# Designing a nanobody against a DNA starvation protection protein

A phenylalanine on a target helix marks this site, with several aromatic side chains of the starting nanobody gathered around it. The target is the DNA starvation/stationary phase protection protein of a Planctomycetota bacterium, or possibly one domain of it.

Target: MRQQPLDQDLAALLADYQVLYMKLRGYHWTVTGPLFFGLHAKFEELYDEAAEKVDALAERLAARGARPPVTLREQLALARLKEDAGQPSANDMVRNVATDLETLNVSLRALEQAATRAGDAATQNLVQGYADGQEKTIWMLRAFLHG

Starting nanobody: DVQLVESGGGLVQAGGSLRLSCAASGFTFSKYNMYWGRQAPGKGREWVSGIYAKHGKIAYASSVKGRFTISRDNAKNTLYLQMNNLKPEDTALYYCVKVRPGALSRNFSDEAYGYWGQGTQVTVSS

Structure prediction before any mutation:
């Protein structure tokens, strides 16, 4: 079956959330210092959310008749977010996550418009919900950085 | 109704030990992360230690690591803090905290982290 442009965007978005998921898990494992008490649990909450989005996007692709990327190699090749192999400070971890979520929101808004043009209300609703929730999360993370 | 009742505080000489208890009721104790916090006179509230429900991980502030031990007994709905080798700097009102899921703040405050008990006073004389 020929892959549609919307399916390519959904697969890339799935891959981005997989990269974010692993980044958040790494931050959850490695965060230290005086901010640990809040951040350890918060990074876990966020990676659980990312994992749910990966699953939902894979199932949306399948519902559209497309094959989701199922290997890490495929997903890394599709992802636009970058892995973090460094050792960031706790503040830099939060900044990196906020920046990644802002990047994802740009992709989600573009995908929402593409889904609207294609008449795909299910995809439109899904990605709009993600963008709305992430705006709140970004606001909280930015407030954390400035407080 | 959520209730957290701290006990076991008192006056102790430097180098001494105390064991704090926090009796919890009104919620499923085993499902919540629990913290100990403290507030020294004239200072803000400080996180001391936490025990995490999901994985059982324990963490300490650097100022108390090696001297304090947090534990929980889920069957008795009780959180503990064993405090050894106490220093005058440990003098504070000690609070048990039921952690609110999703809490995030740089400031260790009631509104950011959930429900706080009334506290138990620890005074370490030199």
């Amino acid at each position: 079956m020929r892959q549609q442009p919307l399916d390519q965007d959904l697969a890339a978005l799935l891959a981005d959330y997989q990269v974010l998921y692993m980044k958040l898990r790494g931050y959850h494992w490695t965060v230290t210092g005086p901010l640990f008490f809040g951040l350890h649990a918060k990074f876990e909450e966020l990676y659980d959310e990312a994992a749910e989005k990966v699953d939902a996007l894979a199932e949306r692709l399948a519902a559209r008749g497309a094959r989701p990327p199922v290997t890490l190699r495929e997903q890394l090749a599709l992802a636009r977010l970058k892995e973090d192999a460094g050792q960031p400070s706790a503040n830099d971890m939060v900044r990196n996550v906020a920046t990644d979520l802002e990047t994802l929101n740009v992709s989600l808004r573009a995908l929402e418009q593409a889904a609207t043009r294609a008449g795909d209300a299910a995809t439109q609703n899904l990605v709009q919900g993600y963008a709305d929730g992430q705006e709140k999360t970004i606001w909280m993370l930015r407030a954390f950085l400035h407080g | 109704d959520v209730q957290l009742v701290e006990s076991g505080g008192g006056l102790v000489q430097a180098g001494g030990s105390l064991r704090l208890s926090c009796a919890a009721s009104g919620f499923t104790f085993s499902k919540y992360n629990m913290y100990w916090g403290r507030q020294a006179p004239g200072k803000g509230r400080e996180w001391v230690s936490g025990i995490y429900a999901k994985h059982g991980k324990i963490a300490y502030a650097s100022s108390v690591k090696g001297r304090f031990t947090i534990s929980r007994d889920n069957a008795k709905n009780t959180l503990y803090l064993q405090m050894n080798n106490l220093k005058p700097e440990d003098t504070a009102l000690y609070y048990c905290v039921k952690v609110r899921p999703g809490a995030l703040s740089r400031n260790f405050s009631d509104e950011a982290y959930g429900y706080w008990g009334q506290g138990t006073q620890v005074t370490v004389s030199s």

Nothing here is measured in a lab: every structure and outcome is a computer prediction. Numbering runs sequentially along each chain, without an antibody scheme. Each design is compared with the parent sequence, the best one so far.

## I51V+Y52F

In the binder's CDR2, Ile51 has no steady contact, while Tyr52 rests on target Phe36 and His40 and hydrogen-bonds to the Phe37 backbone. If the binder carried I51V+Y52F, would binding get stronger?

Yes, it is predicted to strengthen, and both changes are kept. Phe52 gives up the hydrogen bond but packs against target Phe36, Phe37, His40 and Ala41, while Val51 grazes Phe37. A nonpolar ring may suit this patch better, though neither change is tested alone.

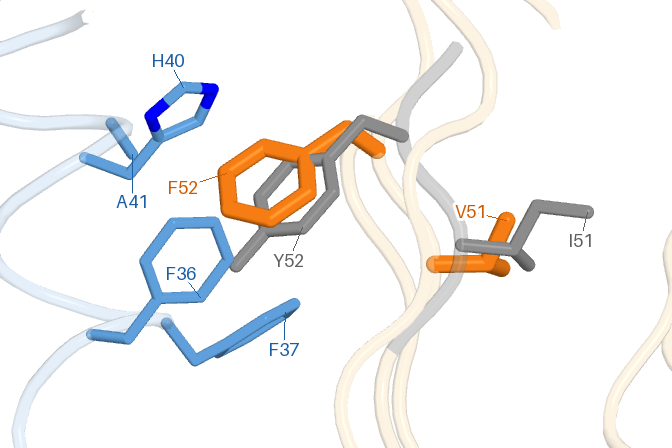
Y52F and I51V beside target Phe36, Phe37, His40 and Ala41, with old side chains gray, new ones orange and target residues blue. Each close-up shows one of several predicted models, with close polar atoms joined by dashes; the text goes by what most predictions agree on, which may be fewer bonds.

## L104Q+F108D

The binder's CDR3 lays Leu104 against target Lys42 and Phe144, and Phe108 against target Phe37. Does L104Q+F108D hurt binding?

Yes, it hurts predicted binding badly, and the parent stays. No reliable complex emerges, plausibly because polar groups replace two hydrophobic contacts.

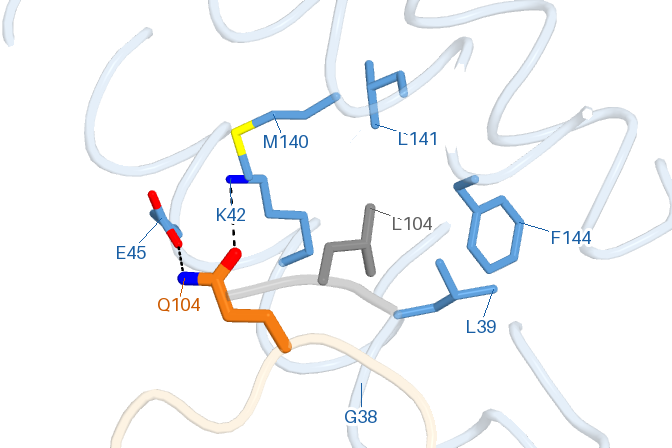
L104Q near target Leu39, Lys42, Met140 and Phe144.

## V51I+L104F+R106Y

Binder Val51 grazes target Phe37, and Leu104 meets Lys42 and Phe144. Binder Arg106 lies along target Leu35, Phe144 and Gly147, hydrogen-bonding to Asn91 and the Phe144 backbone. Might V51I+L104F+R106Y be expected to bind more poorly?

Yes, much poorer binding is expected, so the changes are dropped. The binder's placement becomes uncertain. Rigid rings may fit poorly where leucine and arginine lay, but the effects cannot be separated.

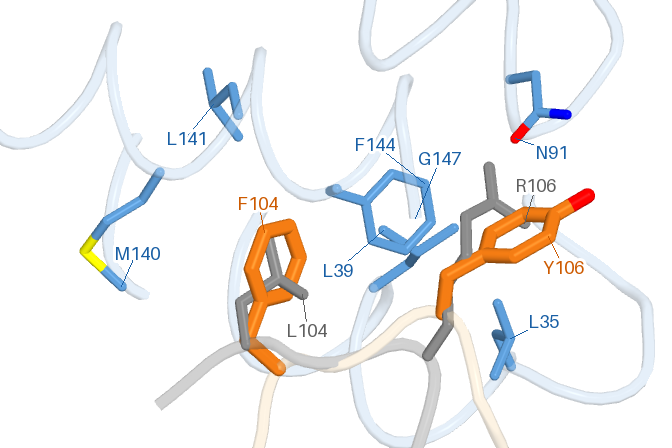
R106Y and L104F near target Leu35, Asn91, Met140 and Phe144.

## N33L+P101K+F108Y

Binder Asn33, in CDR1, brushes target Phe37 and Ala41. In CDR3, Pro101 has no steady contact and Phe108 leans on Phe37. Would ordering N33L+P101K+F108Y give me a better binder?

Yes, a better one by prediction, and it becomes the parent. Leu33 packs against Phe37 and Ala41, and Tyr108 keeps its ring contact while hydrogen-bonding to the backbone of target Pro34, Leu35 and Gly38. Lys101 stays out of contact, and binder Leu104 now reaches target Leu39. Closer packing and the added hydroxyl may both contribute.

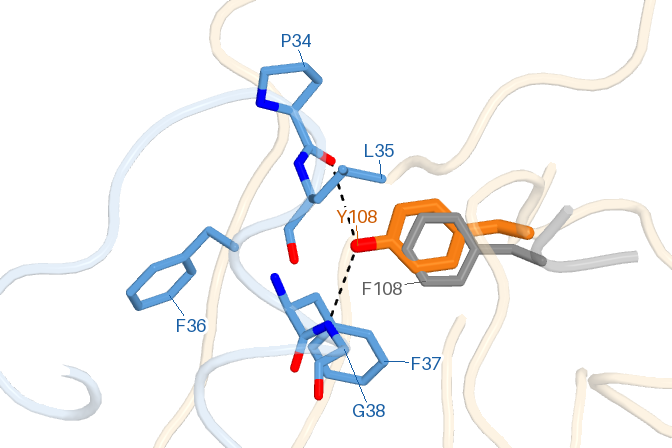
F108Y beside target Pro34, Leu35, Phe37 and Gly38.

## S105P+R106G+Y108F

Binder Ser105 skims target Leu35 and Phe144, Arg106 packs there and bonds to Asn91, and Tyr108 holds the backbone around Leu35. Does S105P+R106G+Y108F help or hurt?

It hurts greatly in the model and is set aside, with no dependable binding arrangement. The arginine and the tyrosine hydroxyl are both gone, and proline beside glycine could also reshape CDR3.

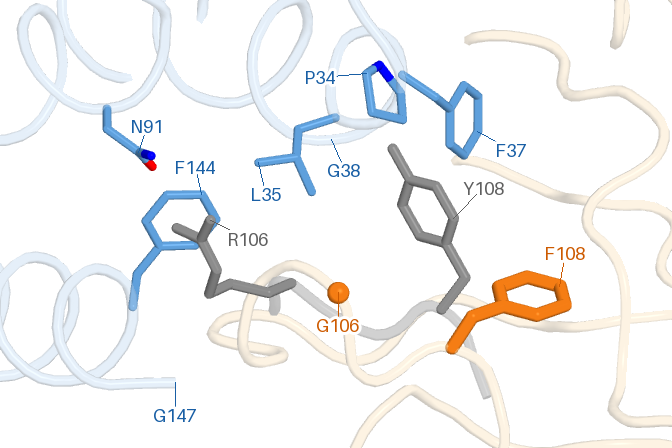
R106G and Y108F, overlaid on the parent's pose, near target Leu35, Phe37, Asn91 and Phe144.

## F52Y+I58T+Y108F

Binder Phe52 covers target Phe36, Phe37, His40 and Ala41, Ile58 has no lasting contact, and Tyr108 bonds to the target backbone. If the binder carried F52Y+I58T+Y108F, would binding get stronger?

No, it is predicted to weaken sharply, and the parent stands. The complex is too uncertain to read. Losing Tyr108's hydrogen bonds may matter, although the starting nanobody docks with both Tyr52 and Phe108.

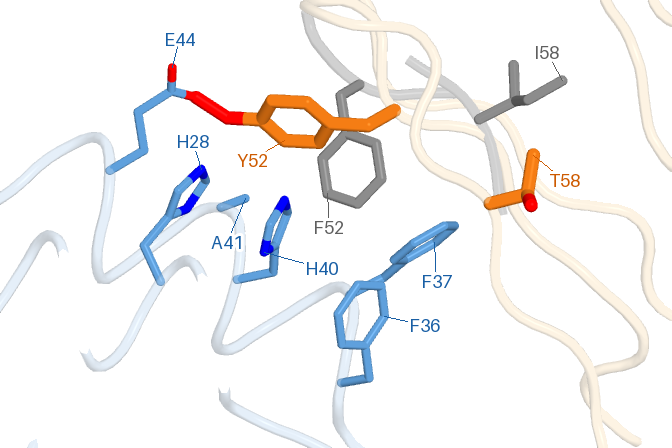
F52Y and I58T, with target Phe36, Phe37, His40 and Ala41.

## R106S

Binder Arg106 spans target Leu35, Phe144 and Gly147 and hydrogen-bonds to Asn91. Does R106S hurt binding?

Yes, predicted binding suffers severely, so arginine stays. This change alone leaves no credible complex. Serine is probably too short to supply either arginine's extended packing or its distant hydrogen bond.

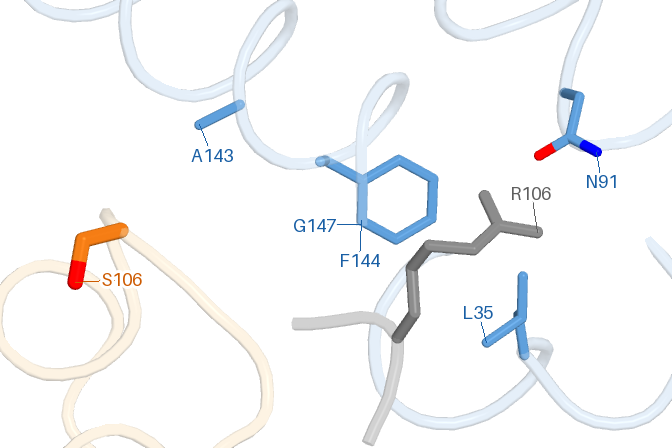
R106S, overlaid on the parent's pose, near target Leu35, Asn91, Phe144 and Gly147.

## Y35I+Y113L

Binder Tyr35, in CDR1, presses on target Phe37, while Tyr113, in CDR3, lightly touches Phe37 and Gly38. Might Y35I+Y113L be expected to bind more poorly?

Yes, it should bind far more poorly, and neither change is kept. The model finds no convincing placement. Smaller, branched side chains may fail to enclose Phe37 as the rings do.

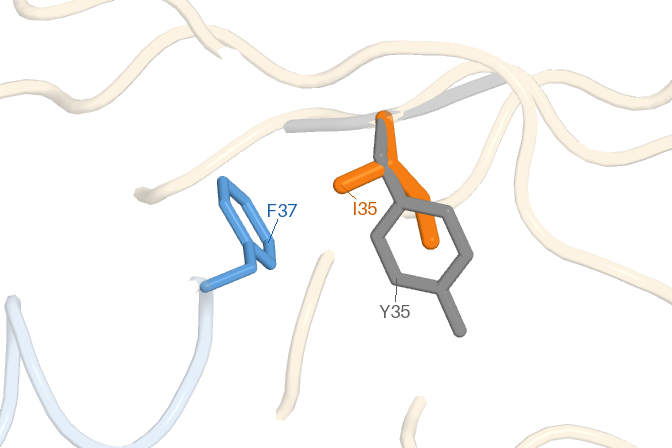
Y35I, overlaid on the parent's pose, beside target Phe37.

## K54R+G102R

Binder Lys54, in CDR2, lies against target Glu44 and forms a salt bridge with Asp48. The backbone of CDR3's Gly102 hydrogen-bonds to target Lys42. Would ordering K54R+G102R give me a better binder?

No, the prediction is a much worse one, without a trustworthy pose, so the parent remains. K54R preserves charge, making G102R the likelier problem: a side chain here may crowd the interface or distort the loop.

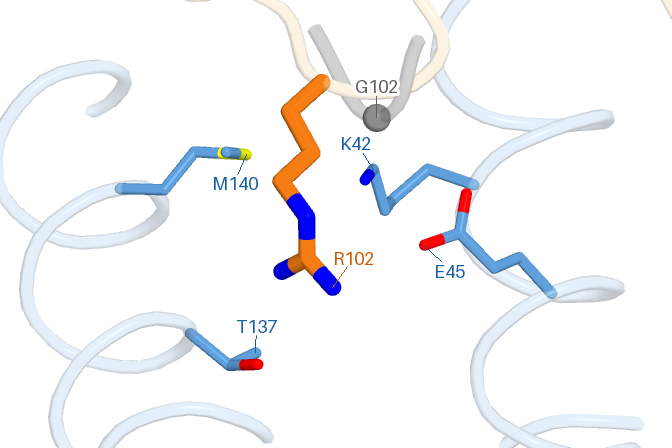
G102R, overlaid on the parent's pose, near target Lys42, Glu45 and Met140.

## L33R+Y35R+G102R

Binder Leu33 and Tyr35 pack against target Phe37, Leu33 also meets Ala41, and Gly102 bonds to Lys42. Does L33R+Y35R+G102R help or hurt?

It hurts the computed binding heavily and is discarded. No clear complex forms, perhaps because burying charges around Phe37 is costly and Gly102 is again replaced.

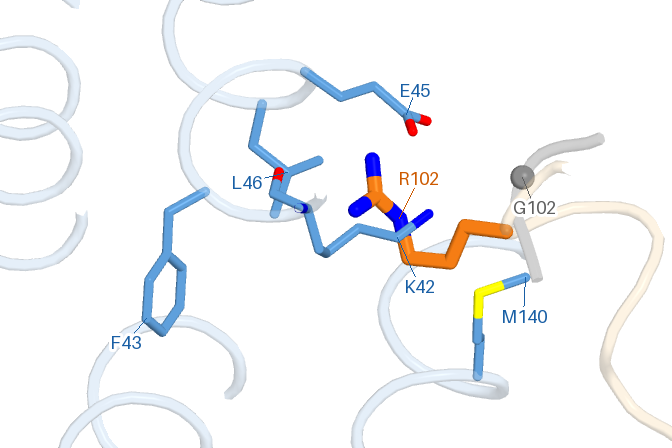
G102R, overlaid on the parent's pose, near target Lys42, Glu45 and Met140.

## M34A+Y108L

Binder Met34, in CDR1, only grazes target Phe37, whereas Tyr108 packs on it and bonds to the nearby backbone. If the binder carried M34A+Y108L, would binding get stronger?

No, it is predicted to become far weaker, and the parent is retained. Ala34 still grazes Phe37, but Leu108 has no steady contact. Binder Trp47, in the framework, gains a contact with target Phe36. Losing the tyrosine's ring and hydroxyl is a likely cause, though M34A could also unsettle the nanobody's core.

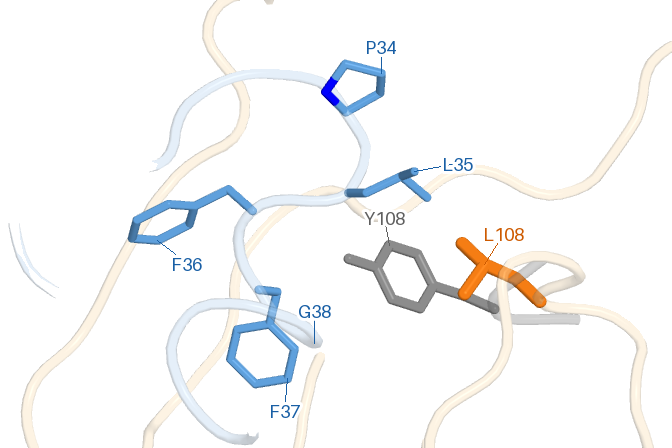
Y108L beside target Pro34, Leu35, Phe37 and Gly38.

## I58T

Binder Ile58, in CDR2, makes no steady contact with the target. Does I58T hurt binding?

No, it is predicted to help, and it joins the parent sequence. Thr58 also stays out of contact, so its contacts do not explain the gain. The result suggests that the loss with F52Y+I58T+Y108F comes from the other two changes.

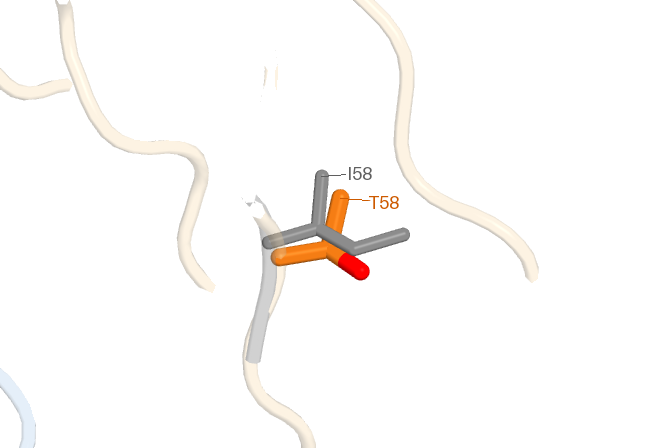
I58T, with no target residue close enough to be drawn.

## L33F

Binder Leu33 sits against target Phe37 and Ala41. Might L33F be expected to bind more poorly?

Yes, far poorer binding is expected, and leucine stays. The binder no longer docks convincingly. Both side chains are hydrophobic, so the ring is probably too bulky for this space.

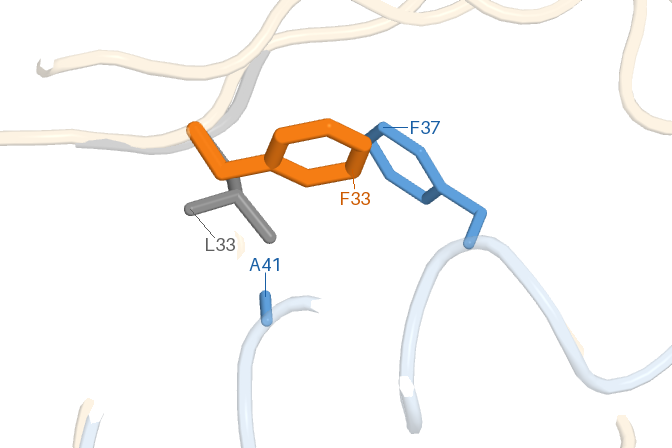
L33F, overlaid on the parent's pose, beside target Phe37 and Ala41.

## Y35H+K57V

Binder Tyr35 rests on target Phe37, and CDR2's Lys57 just brushes His40. Would ordering Y35H+K57V give me a better binder?

No, the model gives a far worse one with an uncertain pose, and the parent holds. Histidine's smaller, more polar ring may cover Phe37 poorly, though K57V could share the blame.

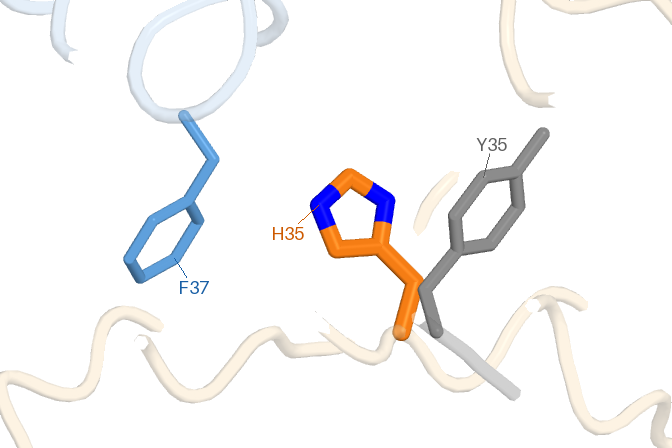
Y35H beside target Phe37.

## G102A+Y108D

Binder Gly102 bonds through its backbone to target Lys42. Tyr108 packs on target Phe37 and hydrogen-bonds to the backbone of Pro34, Leu35, Phe37 and Gly38. Does G102A+Y108D help or hurt?

It hurts predicted binding greatly, yields no reliable complex and is dropped. Aspartate lacks tyrosine's ring and reach, and even alanine might strain the loop at position 102.

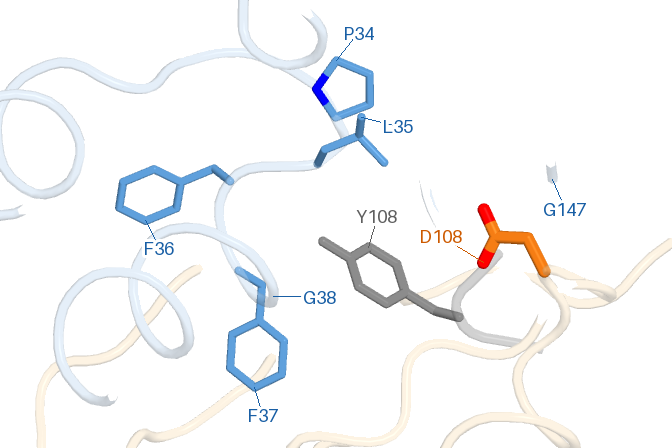
Y108D, overlaid on the parent's pose, near target Pro34, Leu35, Phe37 and Gly38.

## A103Y

Binder Ala103, in CDR3, lightly touches target Lys42 and Met140. If the binder carried A103Y, would binding get stronger?

No, it is predicted to weaken greatly, so alanine stays. Tyr103 touches the same residues just as lightly. Binder Leu104 gains contact with target Gly38, but Tyr108 loses its bond to Pro34, suggesting that the added bulk shifts CDR3.

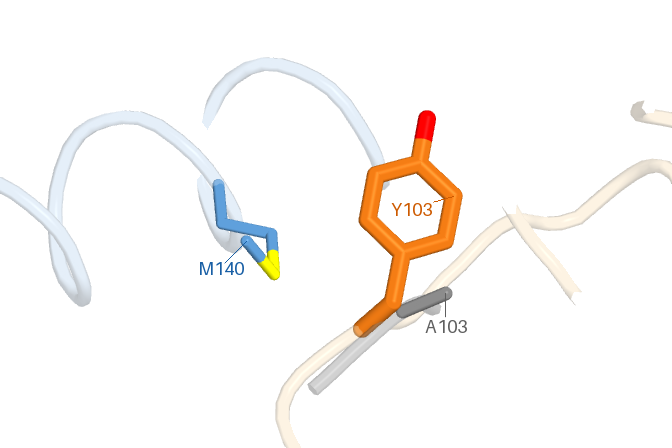
A103Y beside target Met140.

## What does this target want from a binder?

The best design carries N33L+I51V+Y52F+I58T+P101K+F108Y. It is predicted to bind far better than the starting nanobody, with a confidently modelled interface.

Final nanobody: DVQLVESGGGLVQAGGSLRLSCAASGFTFSKYLMYWGRQAPGKGREWVSGVFAKHGKTAYASSVKGRFTISRDNAKNTLYLQMNNLKPEDTALYYCVKVRKGALSRNYSDEAYGYWGQGTQVTVSS

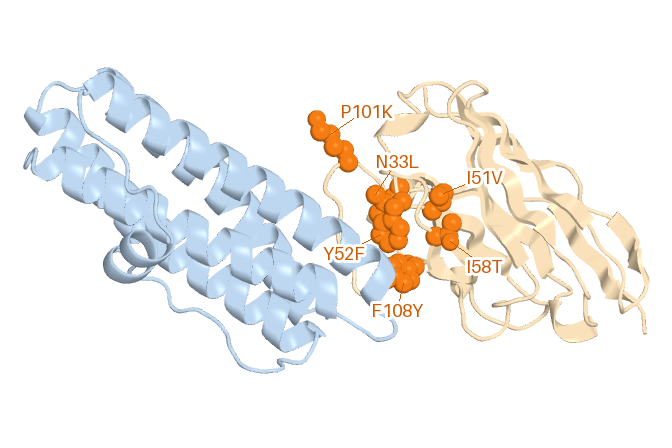
The final complex, with the target pale blue, the binder pale orange and side chains that differ from the start as orange spheres.

The predictions favor a snug, largely aromatic enclosure for target Phe37, built from binder Leu33, Tyr35, Trp47, Phe52 and Tyr108. Position 33 suits a medium-sized hydrophobic side chain, and position 108 suits tyrosine, which both packs and bonds to the target backbone.

They also favor long Arg106 reaching target Asn91, hydrophobic Leu104 against Leu39, Lys42, Met140 and Phe144, and small residues at binder positions 102 and 103. Binder Lys54 pairs with target Asp48, and Thr58 helps for reasons that remain unclear.

They argue against charges around Phe37, large rings at binder positions 33 and 103, and shortening Arg106. Replacing Tyr35, Gly102, Leu104 or Tyr108 also looks risky, though those changes are only seen in combinations.